The target is a methylated-DNA-[protein]-cysteine S-methyltransferase DNA binding domain-containing protein from Actinomycetota.

Target sequence: MTPRAELVLERVRAIPPGFVRAYSDLDPGAPRFAGAVLSASDDPELPWHRVVRADGSVPKGARQRALLEAEEVPFRGDRVDMRAARIPSGADVASG

Starting minibinder: EPFDELWEEVLRILAEAPTPHFDVFIEMVREFRKAYERYREEGNKEELKERLRELREKYRDYEGNPYSRALLEIMDRIIEQ

A model of the two together, with the target as the first chain:
């Protein structure tokens, strides 16, 4: 696995329960690459449900919403309340 | 919303904190969010301040951790407005 893909997974694993990141937060230049990394992972512990679209829409529908609501992630209608729940990119994690 | 910028600072502190470090820090952030969300729904600034004073007292002994200290300082900035 490439270092870039591993960084995406690290950013997903770092999302605490009750919060989310957008795909662009995982890889700002390549959110579709981040989506592909998530889809390719077979880690059963990966909190994939905490990754949503930038507008707060949930790509995996009712199952993803249920997991997020169990963690008390706030919603405004059909969308995650991104102002309240979105953690920005961790660009200053290890390499700062 | 008048405190949205300060809430954004809370989220930046959370992004920088070592993960997952301690349940108390995450619980502090979640309690703060509940107060902030209620304020966004109801607009009652004095109720927000009163709740944050309660949280500030509840967590007063956590200033040794720099991320918890930063969060407590944001609470103070809201209380003082």
């Amino acid at each position: 696995m490439t270092p870039r893909a591993e960084l995406v997974l690290e950013r997903v694993r770092a999302i605490p329960p009750g919060f989310v990141r957008a795909y662009s937060d995982l890889d700002p230049g390549a959110p579709r690459f981040a989506g592909a990394v998530l889809s390719a992972s077979d880690d059963p512990e990966l909190p994939w449900h905490r990754v949503v679209r930038a507008d707060g829409s949930v790509p995996k529908g009712a199952r993803q919403r249920a997991l997020l609501e169990a963690e008390e992630v706030p919603f405004r209608g059909d969308r995650v309340d991104m102002r309240a729940a979105r953690i920005p990119s961790g660009a200053d994690v290890a390499s700062g | 919303e008048p405190f949205d910028e300060l809430w954004e600072e809370v989220l930046r502190i959370l992004a920088e904190a070592p993960t997952p470090h301690f349940d108390v820090f995450i619980e502090m952030v979640r309690e703060f969010r509940k107060a902030y969300e209620r304020y966004r729904e109801e607009g009652n600034k004095e109720e927000l301040k009163e709740r944050l004073r309660e949280l500030r007292e509840k967590y007063r002994d956590y200033e040794g951790n720099p991320y918890s200290r930063a969060l407590l300082e944001i609470m103070d900035r809201i209380i003082e407005q």

All structures and binding effects here are calculated, and only experiments could confirm them.

The first mutant puts lysine in place of Arg30, on the binder's second helix. The arginine hydrogen-bonds to the target backbone at Pro17 and Glu71, rests on Phe19 and forms a salt bridge with Glu72. The substitution is predicted to improve binding greatly, making this the running best. Lysine keeps only the Glu71 and Glu72 interactions, while binder His21 gains contact with target Pro16. These contacts do not readily explain so large a gain.

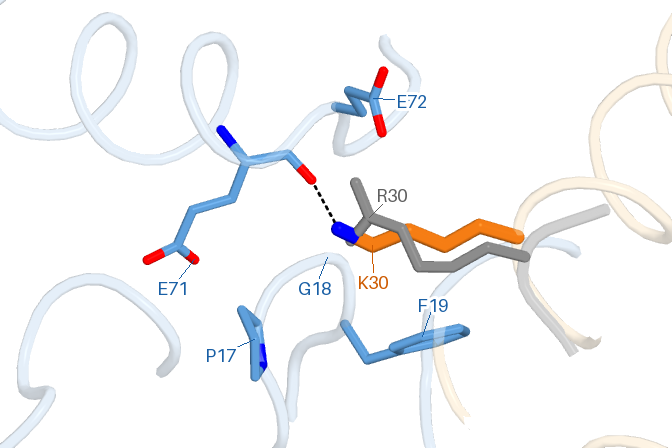
Lysine in place of Arg30 near target Glu71 and Glu72, with the old side chain gray, the new one orange and target residues blue. Only one of the repeated predictions is pictured each time, with dashes for its possible hydrogen bonds; some don't hold up in repeat predictions, and the text doesn't count them.

Next comes valine in place of Glu37, a second-helix residue near the target's similarly charged Asp81. The calculation favors it, and it is carried forward. Valine only grazes target Asp81 and Ala84, and binder Thr19 and His21 lose their contacts, so the benefit probably comes from removing charge repulsion.

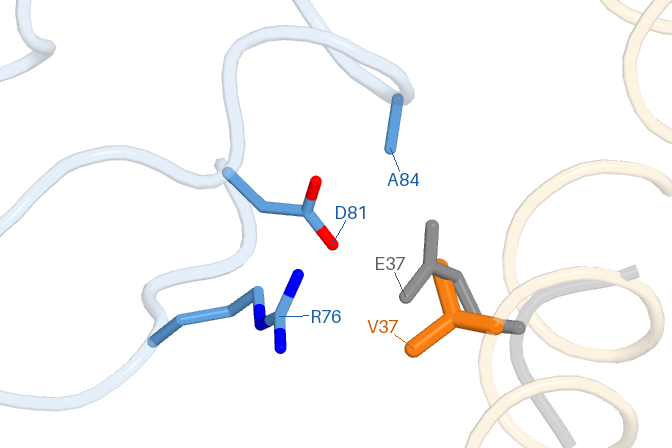
Valine in place of Glu37, near target Arg76, Asp81 and Ala84.

Leucine in place of Pro18 changes a binder loop residue with no steady target contact. It is predicted to be very damaging. Although leucine reaches target Pro16, the loop may depend on proline's rigidity.

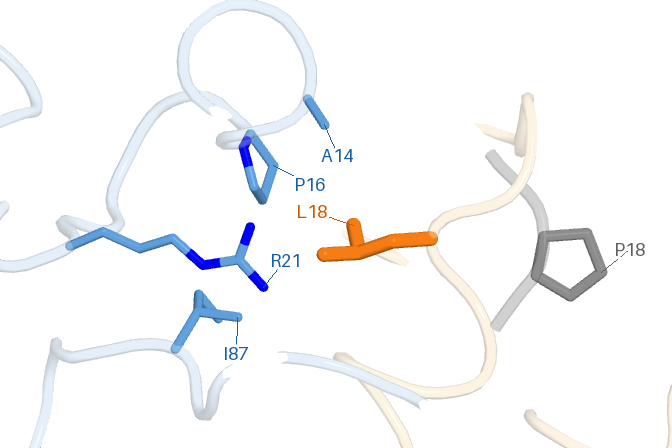
Leucine in place of Pro18, superimposed near target Ala14 and Pro16.

On the first helix, glutamine goes in place of Trp7, which hydrogen-bonds to the backbone of target Arg83 and Ala84 and lies against Ala84. This mutant is strongly disfavored by the calculation. Glutamine retains just the Ala84 hydrogen bond, suggesting that the indole matters both as a donor and as a broad packing surface.

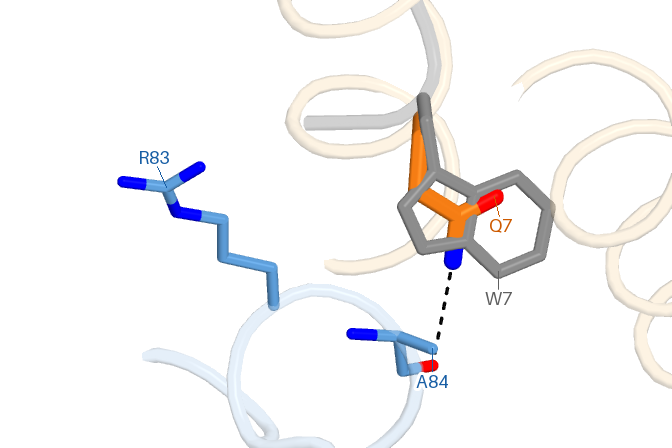
Glutamine in place of Trp7, beside target Arg83 and Ala84.

A double mutant has isoleucine in place of Leu11 and serine in place of Arg33. From the first helix, Leu11 touches target Phe19 and Pro88. From the second, Arg33 hydrogen-bonds to the target backbone at Gly18 and Glu72 and lies along Phe19, Pro74 and Ala84. The pair is predicted to impair binding severely. Isoleucine loses Phe19 and serine merely brushes Ala84, so either could be responsible.

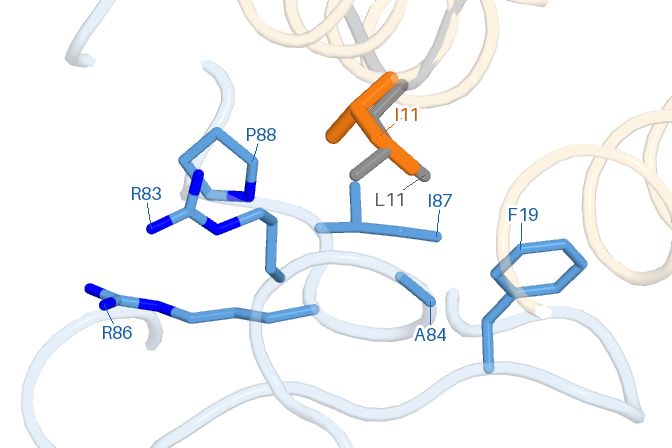
Isoleucine in place of Leu11, near target Phe19 and Pro88.

Tyrosine in place of Arg33 alters that same backbone-binding residue alone. The calculation heavily disfavors it and yields no reliable bound arrangement. A rigid ring probably cannot fit where a flexible chain reaches the target backbone.

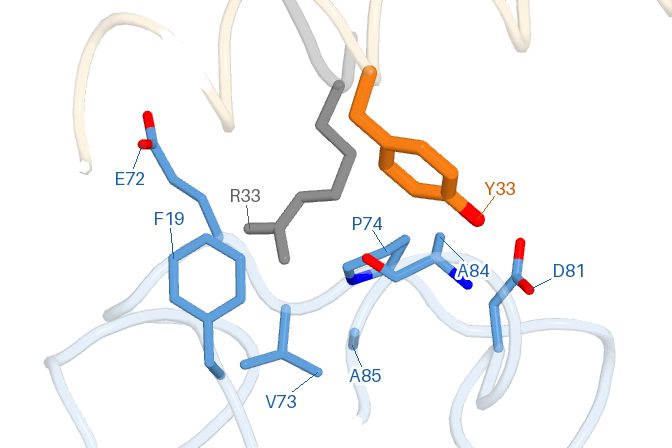
Tyrosine in place of Arg33, overlaid on the earlier pose near target Phe19, Glu72 and Pro74.

Another mutant carries tryptophan in place of Lys30, which in the running best touches target Phe19, bonds to the Glu71 backbone and pairs with Glu72. It is predicted to impair binding. The ring spreads over all three, plus target Pro17 and Gly18, and bonds to the Pro17 backbone. However, the salt bridge disappears and binder Leu11 and Ile26 each lose a contact, so the bulk may disturb neighboring packing.

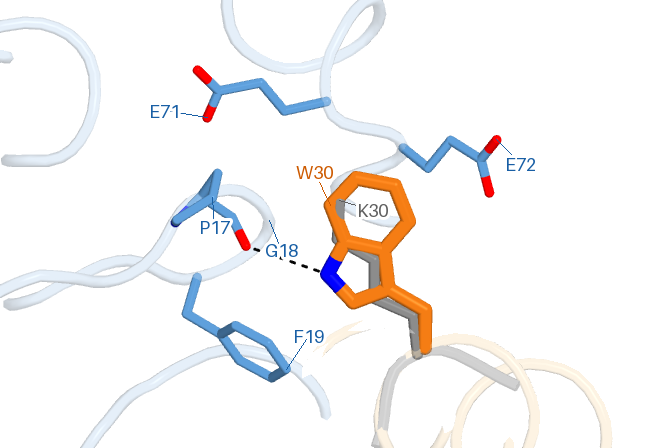
Tryptophan in place of Lys30, with target Pro17, Phe19 and Glu72.

Phenylalanine in place of Lys30 is then combined with lysine in place of Arg40. Lys30 pairs with target Glu72, while Arg40, farther along the helix, pairs with target Asp81 near Arg76 and Arg83. The combination is predicted to be highly damaging. Phenylalanine lies against target Pro17, Gly18 and Phe19, but both salt bridges vanish, a plausible cost that cannot be apportioned between the substitutions.

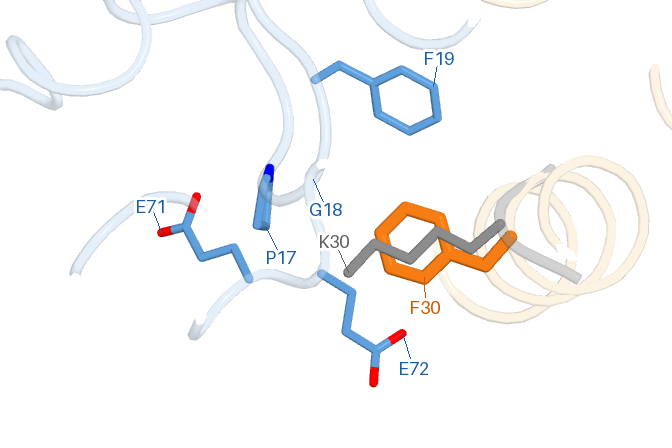
Phenylalanine in place of Lys30, with target Pro17, Gly18 and Phe19.

The next pair is phenylalanine in place of Ile26, which meets target Pro16 from the second helix, and glutamate in place of Arg33, the donor to target Gly18 and Glu72. The calculation sharply disfavors this mutant, leaving its placement uncertain. Glutamate cannot donate those hydrogen bonds, though crowding by phenylalanine could also contribute.

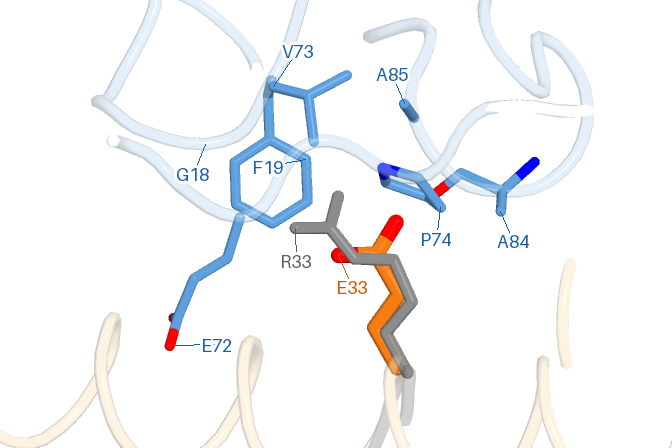
Glutamate in place of Arg33, overlaid on the earlier pose near target Gly18 and Glu72.

Phenylalanine goes in place of both Ala15 and Val37. The first-helix alanine lightly touches target Ile87 and Pro88, and the valine skims Asp81 and Ala84. Together they are predicted to impair binding. Phe15 meets target Pro88 and Gly90, and Phe37 meets Arg83 and Ala84. Despite some new polar contacts, binder Asp4, Trp7 and Leu11 all lose interactions, as though the rings displace the first helix.

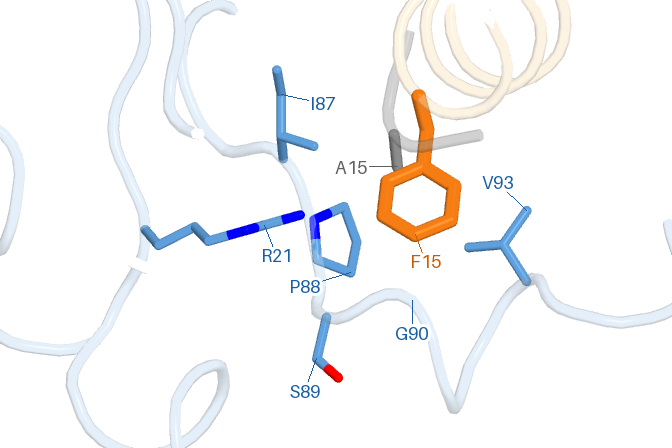
Phenylalanine in place of Ala15, near target Ile87, Pro88 and Gly90.

Tryptophan in place of both Val29 and Arg33 enlarges two second-helix residues that touch target Phe19. This is predicted to be severely damaging. No dependable complex emerges, perhaps because two indoles a helical turn apart overcrowd the site.

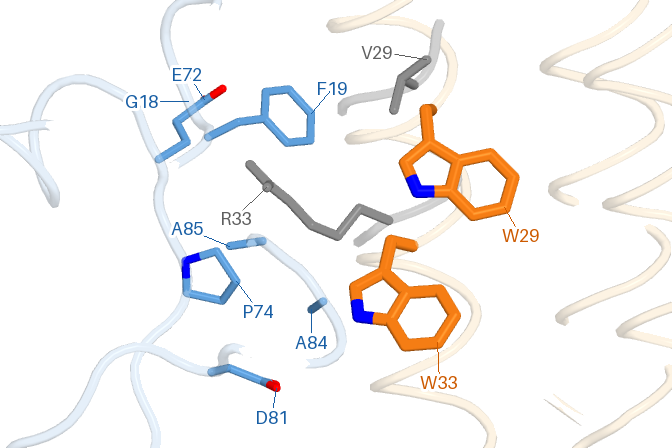
Tryptophan in place of Val29 and Arg33, overlaid on the earlier pose near target Phe19 and Pro74.

Alanine in place of Leu11 shortens a side chain spanning target Phe19 and Pro88. The calculation strongly disfavors it. Alanine makes only glancing contact with target Arg86, and binder Trp7 loses its bond to target Ala84. Leucine likely both covers hydrophobic surface and helps seat the helix.

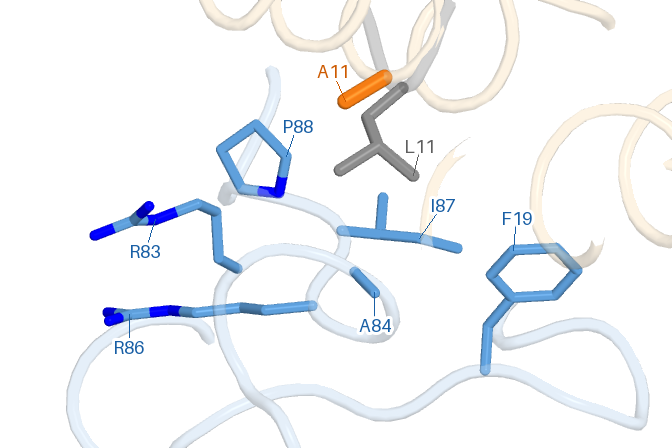
Alanine in place of Leu11, near target Phe19, Arg86 and Pro88.

One turn along, methionine goes in place of Leu14, which nestles among target Pro16, Phe19 and Ile87. It is predicted to be tolerated, with no clear gain, so leucine stays. Methionine touches the same residues, suggesting that a similarly sized hydrophobic chain suffices.

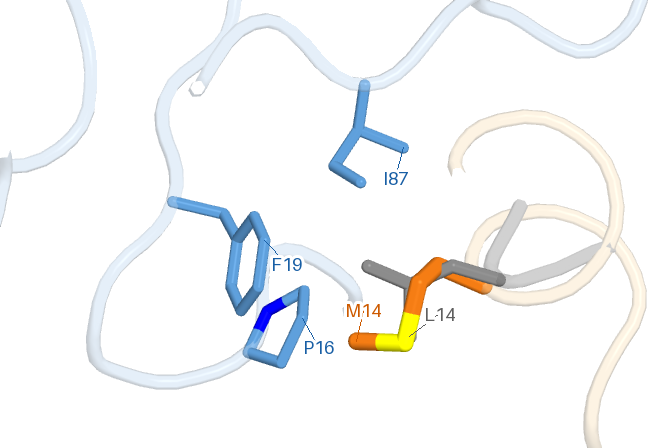
Methionine in place of Leu14, among target Pro16, Phe19 and Ile87.

Leucine in place of Ala15, at the edge of target Ile87 and Pro88, accompanies phenylalanine in place of Arg33, which bonds to the target backbone. The mutant is predicted to impair binding greatly and cannot be placed with confidence. That fits the other aromatics tried at position 33, although leucine's share is unknown.

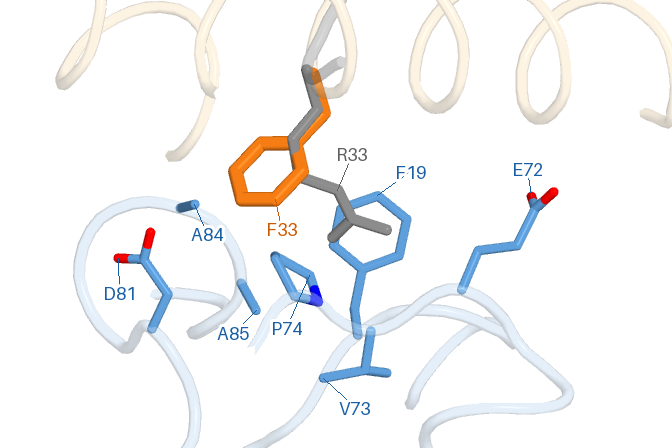
Phenylalanine in place of Arg33, overlaid on the earlier pose near target Phe19, Pro74 and Ala84.

Glutamine goes in place of both Lys30 and Arg33, which engage target Glu72 through its side chain and backbone respectively. This is predicted to be advantageous and becomes the running best. Gln30 bonds to the target's Pro17 backbone, while Gln33 bonds to the Gly18 and Ala84 backbone and keeps contact with Phe19 and Pro74. Binder Thr19, Tyr36 and Val37 now touch target Ala14, Ala84 and Pro74 respectively. The shorter amides may let the helix settle closer.

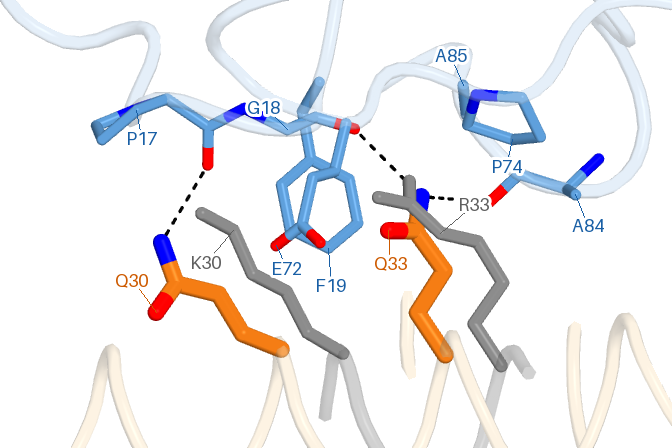
Glutamine in place of Lys30 and Arg33, with target Pro17, Gly18 and Ala84.

Glutamine in place of Arg40 neutralizes a residue that pairs with target Asp81 but also sits near Arg76 and Arg83. Predicted binding is essentially unchanged, and arginine is kept. Glutamine hardly reaches the target, so lost attraction and relieved repulsion may cancel.

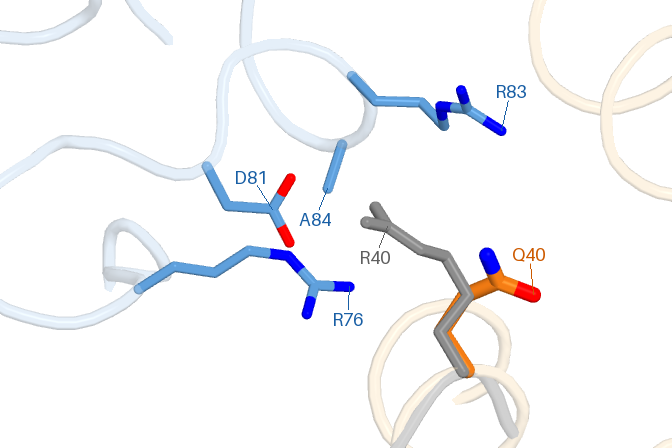
Glutamine in place of Arg40, near target Arg76, Asp81 and Arg83.

Isoleucine in place of Val29 adds a carbon to a side chain resting on target Phe19. The calculation finds it about neutral, leaving the running best as it is. The contact persists, so there seems to be room for the extra carbon but little reward.

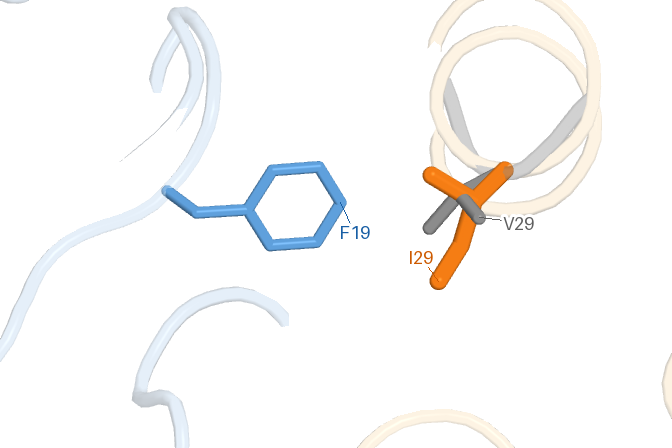
Isoleucine in place of Val29, beside target Phe19.

Arginine in place of Gln33 reverts the residue that bonds to target Gly18 and Ala84. The reversion is disfavored by the calculation. Arginine bonds to Gly18 and Glu72 again, but binder Tyr36 and Val37 lose their packing. With Gln30 present, glutamine is therefore preferred at 33, possibly because it lets those neighbors approach the target.

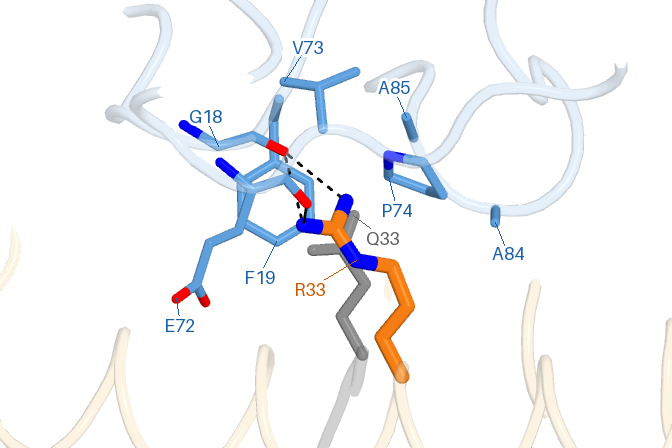
Arginine in place of Gln33, with target Gly18, Glu72 and Ala84.

The best design overall has glutamine in place of both Arg30 and Arg33, and valine in place of Glu37. It is predicted to bind far better than the starting design, with a confidently modelled interface.

Final sequence: EPFDELWEEVLRILAEAPTPHFDVFIEMVQEFQKAYVRYREEGNKEELKERLRELREKYRDYEGNPYSRALLEIMDRIIEQ

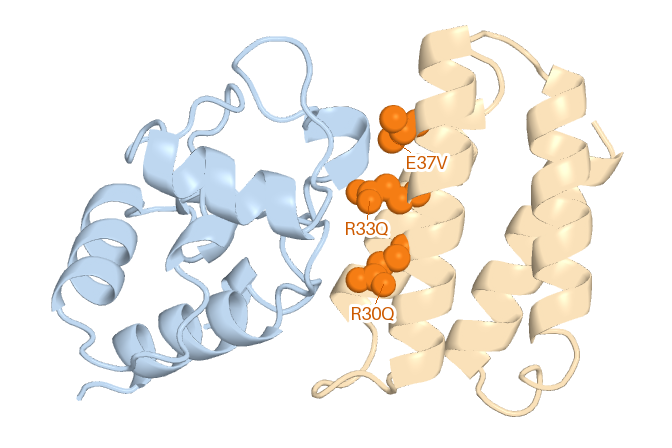
The final complex, with the target pale blue, the binder pale orange and the substituted side chains as orange spheres.

The predictions favor a binder that covers target Pro16, Phe19 and Ile87 with medium-sized hydrophobic side chains: leucine at 11, leucine or methionine at 14, isoleucine at 26, and valine or isoleucine at 29. Around that patch, they favor hydrogen-bond donors for the target's exposed backbone, namely Trp7 and flexible polar residues at 30 and 33, with glutamine at both the best combination tried. Binder position 37 suits a small, uncharged residue, while 40 accepts arginine or glutamine. Binder Asp4 and Lys34 form salt bridges with target Arg83 and Glu72, though neither is varied here.

The calculations argue against aromatics at binder positions 30 and 33, a negative charge at 37, shrinking Trp7 or Leu11, leucine in place of Pro18, and bulky rings at 15 and 37 together.